# Design review: a nanobody against the MPN domain of Pcryo_2119

The nanobody covered a mostly helical patch on the MPN domain of Pcryo_2119, a UPF0758 protein from Psychrobacter cryohalolentis. One helical stretch presented leucines beside a lysine and an arginine. Another presented a leucine and an isoleucine, followed by an aspartate in a loop. The structures and outcomes described here were all computed, so they are plausible predictions that no measurement has verified.

Target sequence: GLGRSQMVKDYISTQLRGEPREVFAVLCLDNALNLINFEILFTGGISSCSVCIKHVLRHALSHAASQLIIAHNHPHTDAKPSTADNLLTYELKKACDLIDLSLIDHVIVGRNETLSYAENSLP

Starting nanobody: DVQLQESGGGLVQAGGSLRLSCAASGSISSFFVTGWWRQAPGKEREFVARITSGGSILLADSVKGRFTISIDSAENTLALQMNRLKPEDTAVYYCFALEDRAYWGQGTQVTVSS

Computed backbone of the complex, before any changes:
């Protein structure tokens, strides 16, 4: 199941590897970490804004999710988080906490590697 | 800018009921999510309940079956009906709204005596 970090990274890598442009996806999960829904919500570069976060949360709530993983790719570079990636993750985590929704990981699929925030003790 | 103001708090004996209201300067039924958190003395804030603009409700396990959350569009208020109150429900109750950002009320004290 999606309860193991490597299995989650592999699933996400399979879904996002080969996308020629930067895309942003959300994995909606139940309390037992079963995958409810995987969906690419945005294409193009990631930016942190309240409209984008609200869209992610609306999507999650429409699927009755309890927990989320967000994911995106860096099609031309490594999986190292950018400043914008970190800001988005921080702001989304705060918004999730407010409404009792858990953001449990952010996974970045780089050109040759995949990074998990949770595995690297990232914020 | 959204302003929120709670009312309805007070002192009540265990087993009793209170109804909290939260008035908003904007249309409360149109906010993405509205709800309640509480904070007991010396403890961190604790989620109580939320309701979405589409009517989807989530209650904390500790209050399920005892508390009800609702929106009164005519009065432009968010309500929290609290029944079968217990001493552990004693806290300051905060209304919140999530839209472009989080907005908070000032809080209303609920005290449940045994």
């Amino acid at each position: 199941g999606l309860g193991r970090s490597q299995m989650v990274k592999d699933y996400i890598s399979t879904q996002l590897r080969g996308e020629p442009r930067e895309v942003f996806a959300v994995l909606c999960l139940d309390n037992a970490l079963n995958l409810i829904n995987f969906e690419i919500l945005f294409t193009g570069g990631i930016s942190s804004c309240s409209v984008c976060i609200k869209h992610v949360l609306r999507h999650a709530l429409s699927h009755a999710a309890s927990q989320l993983i967000i994911a995106h790719n860096h099609p031309h570079t490594d999986a190292k988080p950018s400043t914008a990636d970190n800001l988005l993750t921080y702001e989304l985590k705060k918004a999730c906490d407010l409404i009792d929704l858990s953001l449990i990981d952010h996974v970045i699929v780089g050109r040759n590697e995949t990074l998990s925030y949770a595995e690297n003790s990232l914020p | 800018d959204v302003q929120l103001q709670e009312s309805g708090g007070g002192l009540v004996q265990a087993g009793g009921s209170l109804r909290l209201s939260c008035a908003a300067s904007g249309s409360i039924s149109s906010f993405f999510v509205t709800g309640w958190w509480r904070q007991a003395p010396g403890k961190e804030r604790e989620f109580v309940a939320r309701i979405t603009s589409g009517g989807s409700i989530l209650l904390a396990d500790s209050v399920k079956g005892r508390f009800t959350i609702s929106i009164d569009s005519a009065e432009n208020t968010l309500a929290l009906q609290m029944n079968r109150l217990k001493p552990e429900d004693t806290a300051v109750y905060y209304c919140f709204a999530l839209e472009d950002r989080a907005y908070w009320g000032q809080g209303t004290q609920v005290t449940v005596s045994s």

Residues are numbered sequentially along each chain, without an antibody numbering scheme. At the start, the binder's Phe32 in CDR1 lay against target Lys54, Leu57, Arg58 and Leu61, and its Glu99 in CDR3 formed a salt bridge with target Lys54. Binder Val33, Trp37, Phe96, Leu98 and Trp104 gathered around target Leu98 and Ile99, while binder Phe47 and Leu58 rested on target Asp100.

Substitutions always refer to the binder. Each design was built from, and compared with, the best one so far, called the working design.

## The patch around target Leu98 and Ile99

According to the structural model, Phe96→Met with Leu98→Met, both in CDR3, greatly decreased binding. Binder Phe96 had packed against target Leu98 and Ile99, and binder Leu98 against target Leu98. With the two methionines, the nanobody could not be placed with confidence. Methionine is hydrophobic but more flexible than either original residue, so the pair may have formed a less definite surface, although neither substitution could be blamed individually.

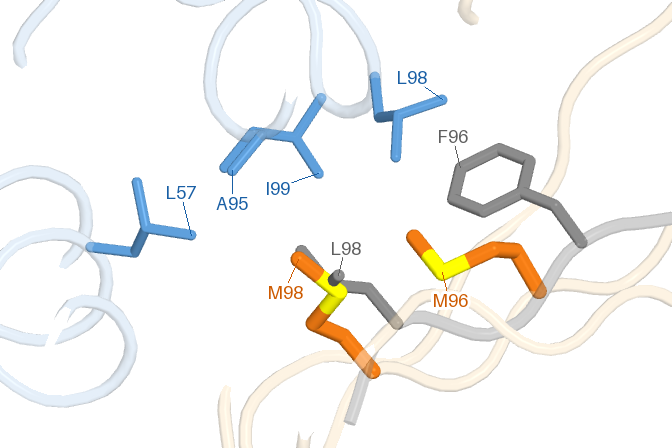
Phe96→Met and Leu98→Met beside target Leu57, Ala95, Leu98 and Ile99, with old side chains in gray, new ones in orange and target residues in blue. These views use one predicted model apiece and draw its polar contacts as dashes; some don't hold up in repeat predictions, and the text doesn't count them.

The predicted outcome of Leu98→Pro alone was a much less stable complex. The binder's leucine had touched target Leu98, whereas the proline design had no reliable pose. Proline has a shorter reach, restricts the backbone and lacks an amide hydrogen, so it could have both removed a hydrophobic contact and distorted CDR3.

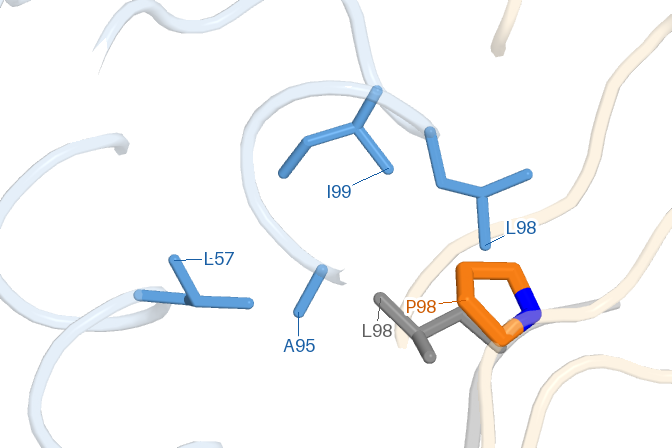
Leu98→Pro, laid onto the earlier design's pose, with target Leu57, Ala95, Leu98 and Ile99.

Introduced together, Val33→Tyr in CDR1 and Asp100→Tyr in CDR3 were predicted to loosen binding severely. Binder Val33 had sat against target Ile99, while the binder's Asp100 had no steady contact. No dependable arrangement emerged for the new design. A tyrosine may have been too large for the valine's place, but an effect of the other substitution on CDR3 could not be excluded.

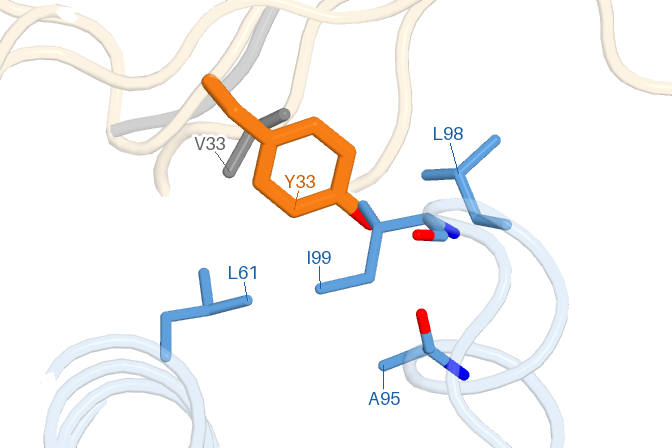
Val33→Tyr, laid onto the earlier design's pose, with target Leu61, Ala95, Leu98 and Ile99.

## The helix bearing target Lys54 and Arg58

Against the working design, which was still the starting sequence, Ser53→Asp in CDR2 was predicted to bind better. The serine had only grazed target Arg58, and the aspartate formed a salt bridge with it. A negative charge beside the arginine's positive guanidinium group probably turned a marginal contact into a useful one. This became the working design.

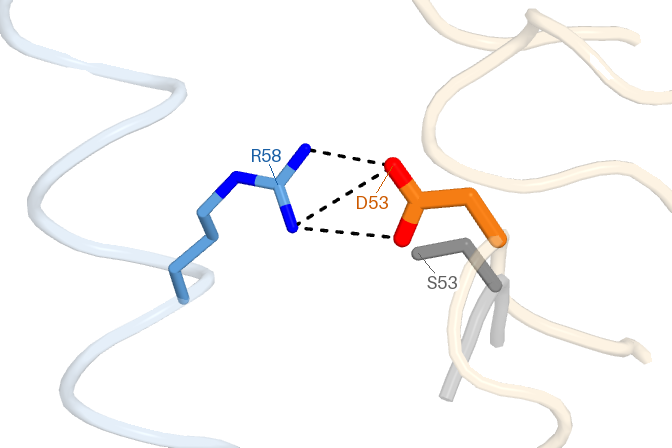
Ser53→Asp with target Arg58.

The model indicated that Phe32→Gly with Val33→Thr greatly weakened the interface. Binder Phe32 had spanned target Lys54, Leu57 and Arg58, and Val33 had met target Ile99, but the altered nanobody found no convincing position. Glycine removed the whole aromatic side chain, and threonine put a hydroxyl where a methyl had been. Either loss of nonpolar surface might have been responsible.

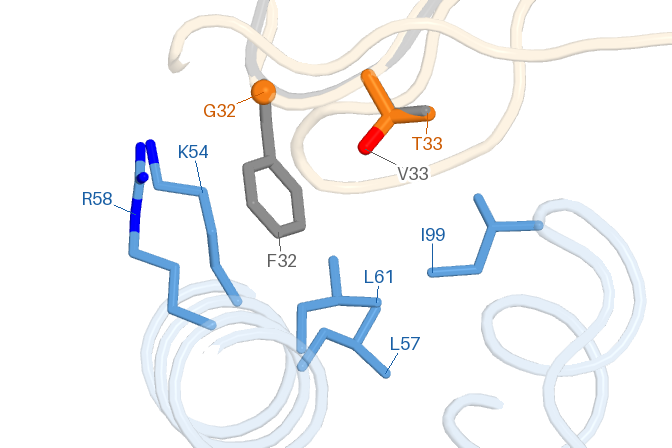
Phe32→Gly and Val33→Thr, laid onto the earlier design's pose, with target Lys54, Leu57, Arg58, Leu61 and Ile99.

In the structural model, Glu99→Asp in CDR3 left binding essentially unaffected. Both acids formed a salt bridge with target Lys54, whose long, flexible side chain could presumably reach either. The working design kept its glutamate.

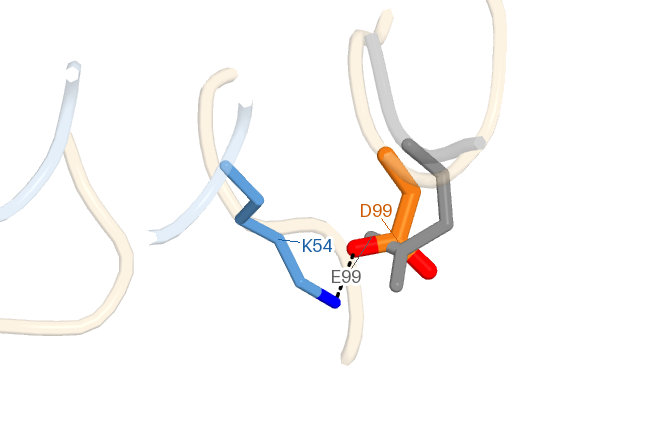
Glu99→Asp with target Lys54.

The computed effect of Phe32→Trp with Asp53→Ser was a strongly destabilized complex, with no trustworthy pose. The serine gave up the binder's salt bridge to target Arg58, but it merely restored the starting residue, with which the nanobody had docked. That pointed to the tryptophan, whose larger ring system may not have fitted where Phe32 had lain across target Lys54, Leu57 and Arg58.

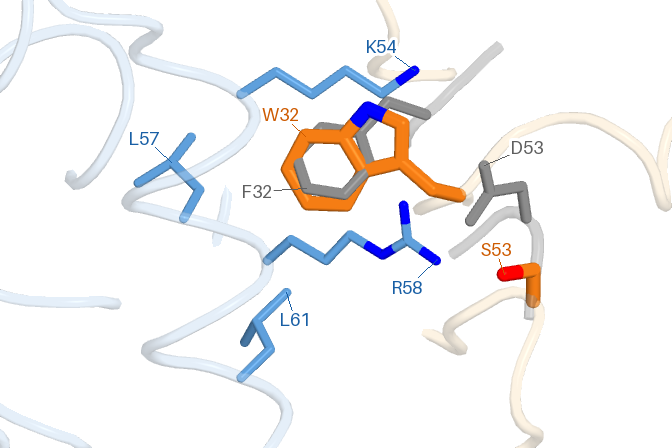
Phe32→Trp and Asp53→Ser with target Lys54, Leu57, Arg58 and Leu61.

## CDR2, CDR3 and the rim of the site

Built into the working design, Ser56→Leu in CDR2 with Glu99→Asp was predicted to tighten binding. Binder Ser56 had made no steady contact, whereas the leucine packed against target Leu61, and Asp99 kept the salt bridge to target Lys54. Elsewhere, binder Arg50 gained a hydrogen bond to the backbone of target Ile99, and binder Phe47 lost contact with that residue. Since Glu99→Asp alone had been neutral, the new hydrophobic contact from Leu56 was the likelier source of the gain. Both substitutions were carried forward.

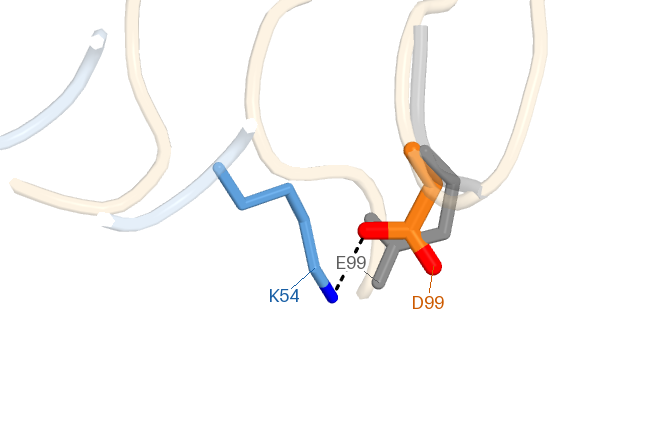
Glu99→Asp with target Lys54.

Compared with that working design, Arg50→Tyr in CDR2 with Phe96→Asn was predicted to be far worse. Binder Arg50 had lain against target Leu61 and Ile99 and bonded to the latter's backbone, while Phe96 had covered target Leu98 and Ile99. The model could not settle on a pose for the new design. Polar asparagine was probably a poor partner for two aliphatic side chains, and rigid tyrosine may not have followed the arginine's path, but their effects were not separated.

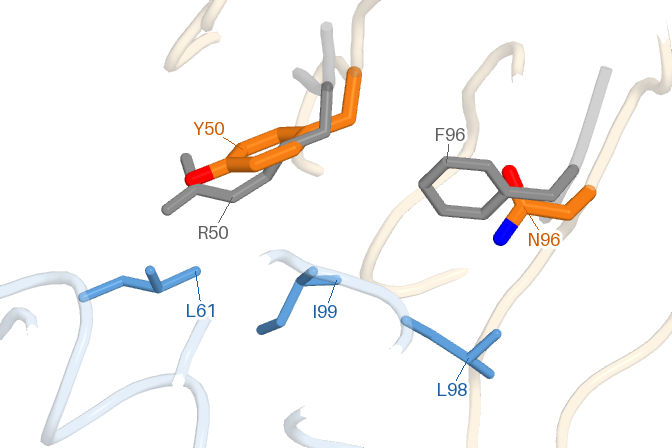
Arg50→Tyr and Phe96→Asn with target Leu61, Leu98 and Ile99.

The model suggested that Phe31→Ile in CDR1 with Leu58→Lys in CDR2 strengthened the interface. Binder position 31 had no steady target contact before or after. Binder Leu58 had simply rested against target Asp100, whereas the lysine formed a salt bridge with it and a hydrogen bond to its backbone. Giving this acidic loop residue a positive partner was a plausible explanation, although an indirect contribution from Ile31 remained possible. Both substitutions entered the working design.

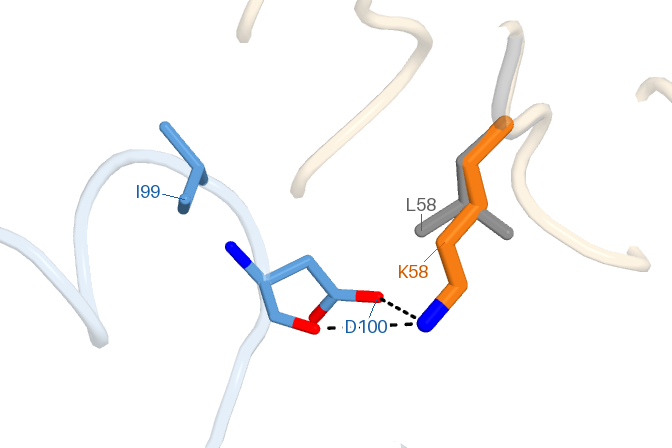
Leu58→Lys with target Ile99 and Asp100.

According to the model, Thr52→Asn in CDR2 with Leu98→Lys sharply reduced binding. Binder Thr52 had only brushed target Leu61, while binder Leu98 had packed against target Ala95 and Leu98. No credible pose remained. The lysine was the more likely culprit, because it would bring a charge into a nonpolar contact, but it was not tested alone.

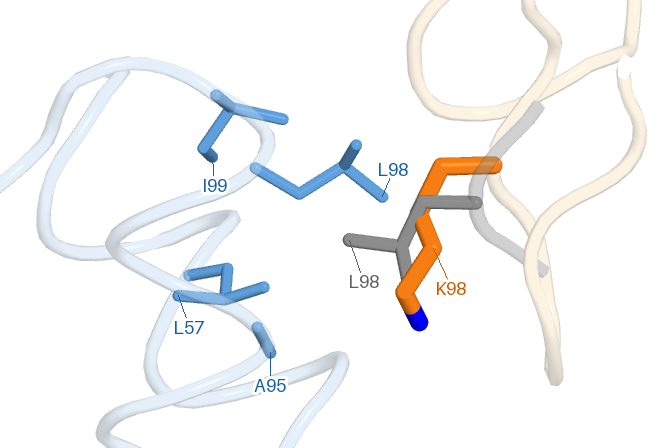
Leu98→Lys with target Leu57, Ala95, Leu98 and Ile99.

The predicted result of returning to glutamate with Asp99→Glu was an essentially unchanged complex. The salt bridge to target Lys54 persisted. Binder Lys58 gained packing against target Asp100, and binder Arg50 lost its hydrogen bond to the backbone of target Ile99, with no evident net cost. The working design retained Asp99.

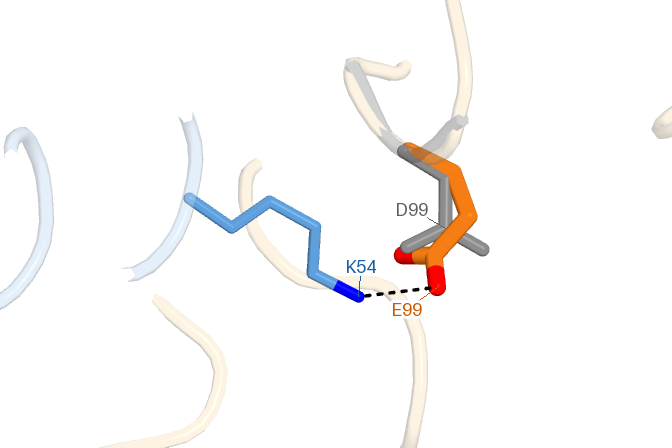
Asp99→Glu with target Lys54.

Added to the working design, Thr52→Trp with Asp99→Glu was expected to preserve binding at about the same level. Where the threonine had scarcely reached target Leu61, the tryptophan lay against target Arg58, Leu61 and Ser62, and Glu99 maintained the bridge to target Lys54. Binder Phe32 picked up target Leu61, but binder Leu56 shifted from that residue to target Ala64. The tryptophan may therefore have redistributed the packing more than it improved it. Neither substitution was kept.

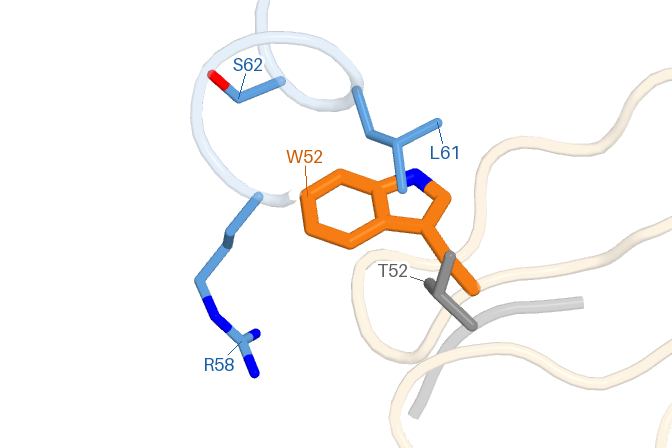
Thr52→Trp with target Arg58, Leu61 and Ser62.

## The contacts at binder Phe32 and Phe96

Relative to the working design, Phe32→Tyr was predicted to bind far worse. The tyrosine kept the packing against target Lys54, Leu57 and Arg58 and added hydrogen bonds to the backbone of the latter two. Binder Arg50 also gained contact with target Leu61. These contacts did not explain the decline. One possibility was that the hydroxyl paid a cost for leaving water and gained little from backbone groups already bonded within a helix.

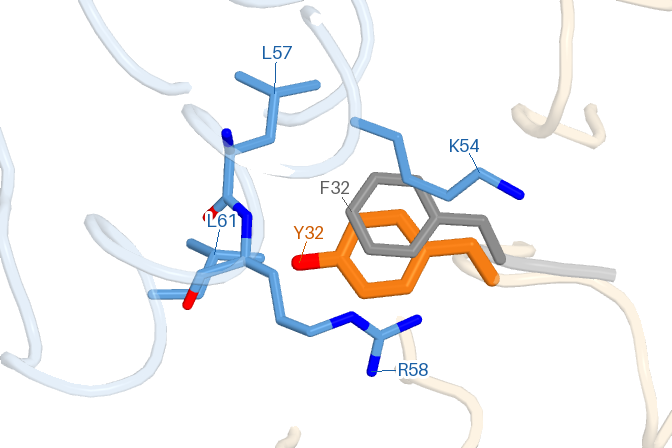
Phe32→Tyr with target Lys54, Leu57, Arg58 and Leu61.

In the model, Phe32→Val with Leu56→Phe left a much weaker interface. The valine still touched target Lys54 and Arg58 but no longer reached Leu57. Binder Phe56 lay on target Ser62 instead of Leu61, which binder Thr52 now contacted. Each substitution thus gave up a contact with a target leucine, and either or both could have caused the loss.

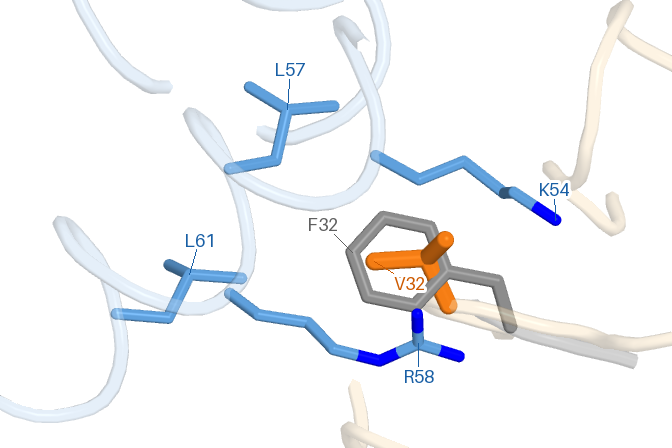
Phe32→Val with target Lys54, Leu57, Arg58 and Leu61.

The structural model predicted that Arg50→His with Leu98→Val greatly decreased binding. The histidine reproduced the arginine's packing and backbone hydrogen bond at target Ile99. The shorter valine kept contact with target Leu98 but lost Ala95. Binder Phe96 also lost target Ile99, while binder Lys58 gained packing on target Asp100. Poorer filling of the hydrophobic patch was a reasonable inference, though the histidine might have contributed too.

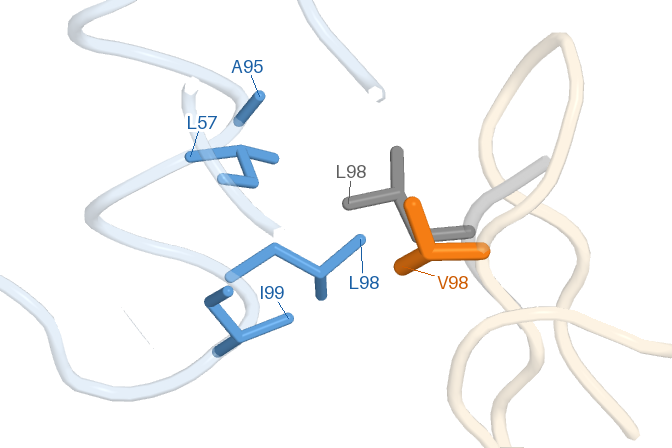
Leu98→Val with target Leu57, Ala95, Leu98 and Ile99.

The computed outcome of Phe96→Ile was a complex of about the same stability. The isoleucine packed against target Leu98 but, unlike the phenylalanine, did not reach Ile99. Binder Phe47 took up contact with target Ile99, perhaps compensating, and binder Lys58 gained packing on target Asp100. An aromatic ring was apparently not essential at position 96, but the working design kept Phe96.

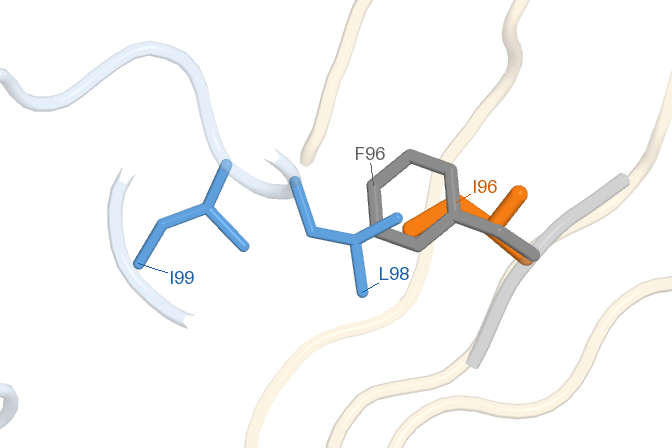
Phe96→Ile with target Leu98 and Ile99.

## The resulting complex

The best design overall carried Phe31→Ile, Ser53→Asp, Ser56→Leu, Leu58→Lys and Glu99→Asp. It was predicted to bind far better than the starting nanobody, and its interface was modelled with confidence.

Final nanobody: DVQLQESGGGLVQAGGSLRLSCAASGSISSIFVTGWWRQAPGKEREFVARITDGGLIKLADSVKGRFTISIDSAENTLALQMNRLKPEDTAVYYCFALDDRAYWGQGTQVTVSS

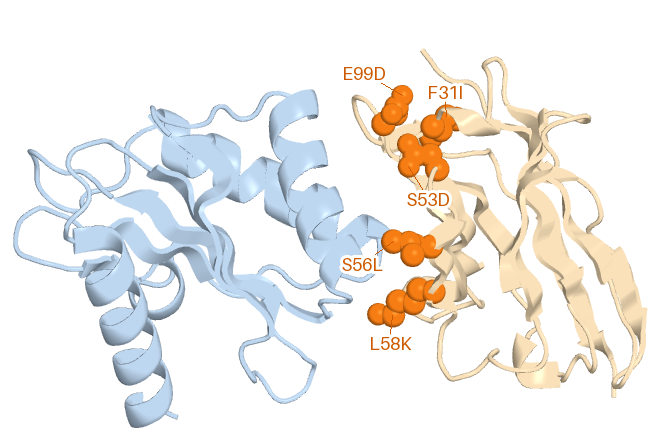
The whole final complex, with the target in pale blue, the binder in pale orange and the side chains that differ from the start as orange spheres.

## What this target wants from a binder

The predictions favored a preserved hydrophobic center. Target Leu98 and Ile99 were covered by binder Val33, Phe96, Leu98 and the framework residues Trp37 and Trp104, with Trp37 also bonding to the backbone of target Leu98. Binder position 96 accepted phenylalanine or isoleucine. Every design that replaced binder Leu98, Val33 or Arg50 fared far worse, although only Leu98→Pro was tested alone. Against target Lys54, Leu57 and Arg58, the predictions favored phenylalanine at binder position 32, since designs with a smaller, larger or hydroxylated residue there all declined steeply.

Around that center, the predictions favored complementary partners for the target's outlying side chains: aspartate at binder position 53 for Arg58, either acid at 99 for Lys54, leucine at 56 for Leu61 and, with less certain credit, lysine at 58 for Asp100. They argued against proline at binder position 98 and, more tentatively, against polar or charged side chains in the hydrophobic patch. Extra contacts alone were a poor guide, since tryptophan at binder position 52 brought no predicted gain and tyrosine at 32 added hydrogen bonds while predicted binding fell sharply.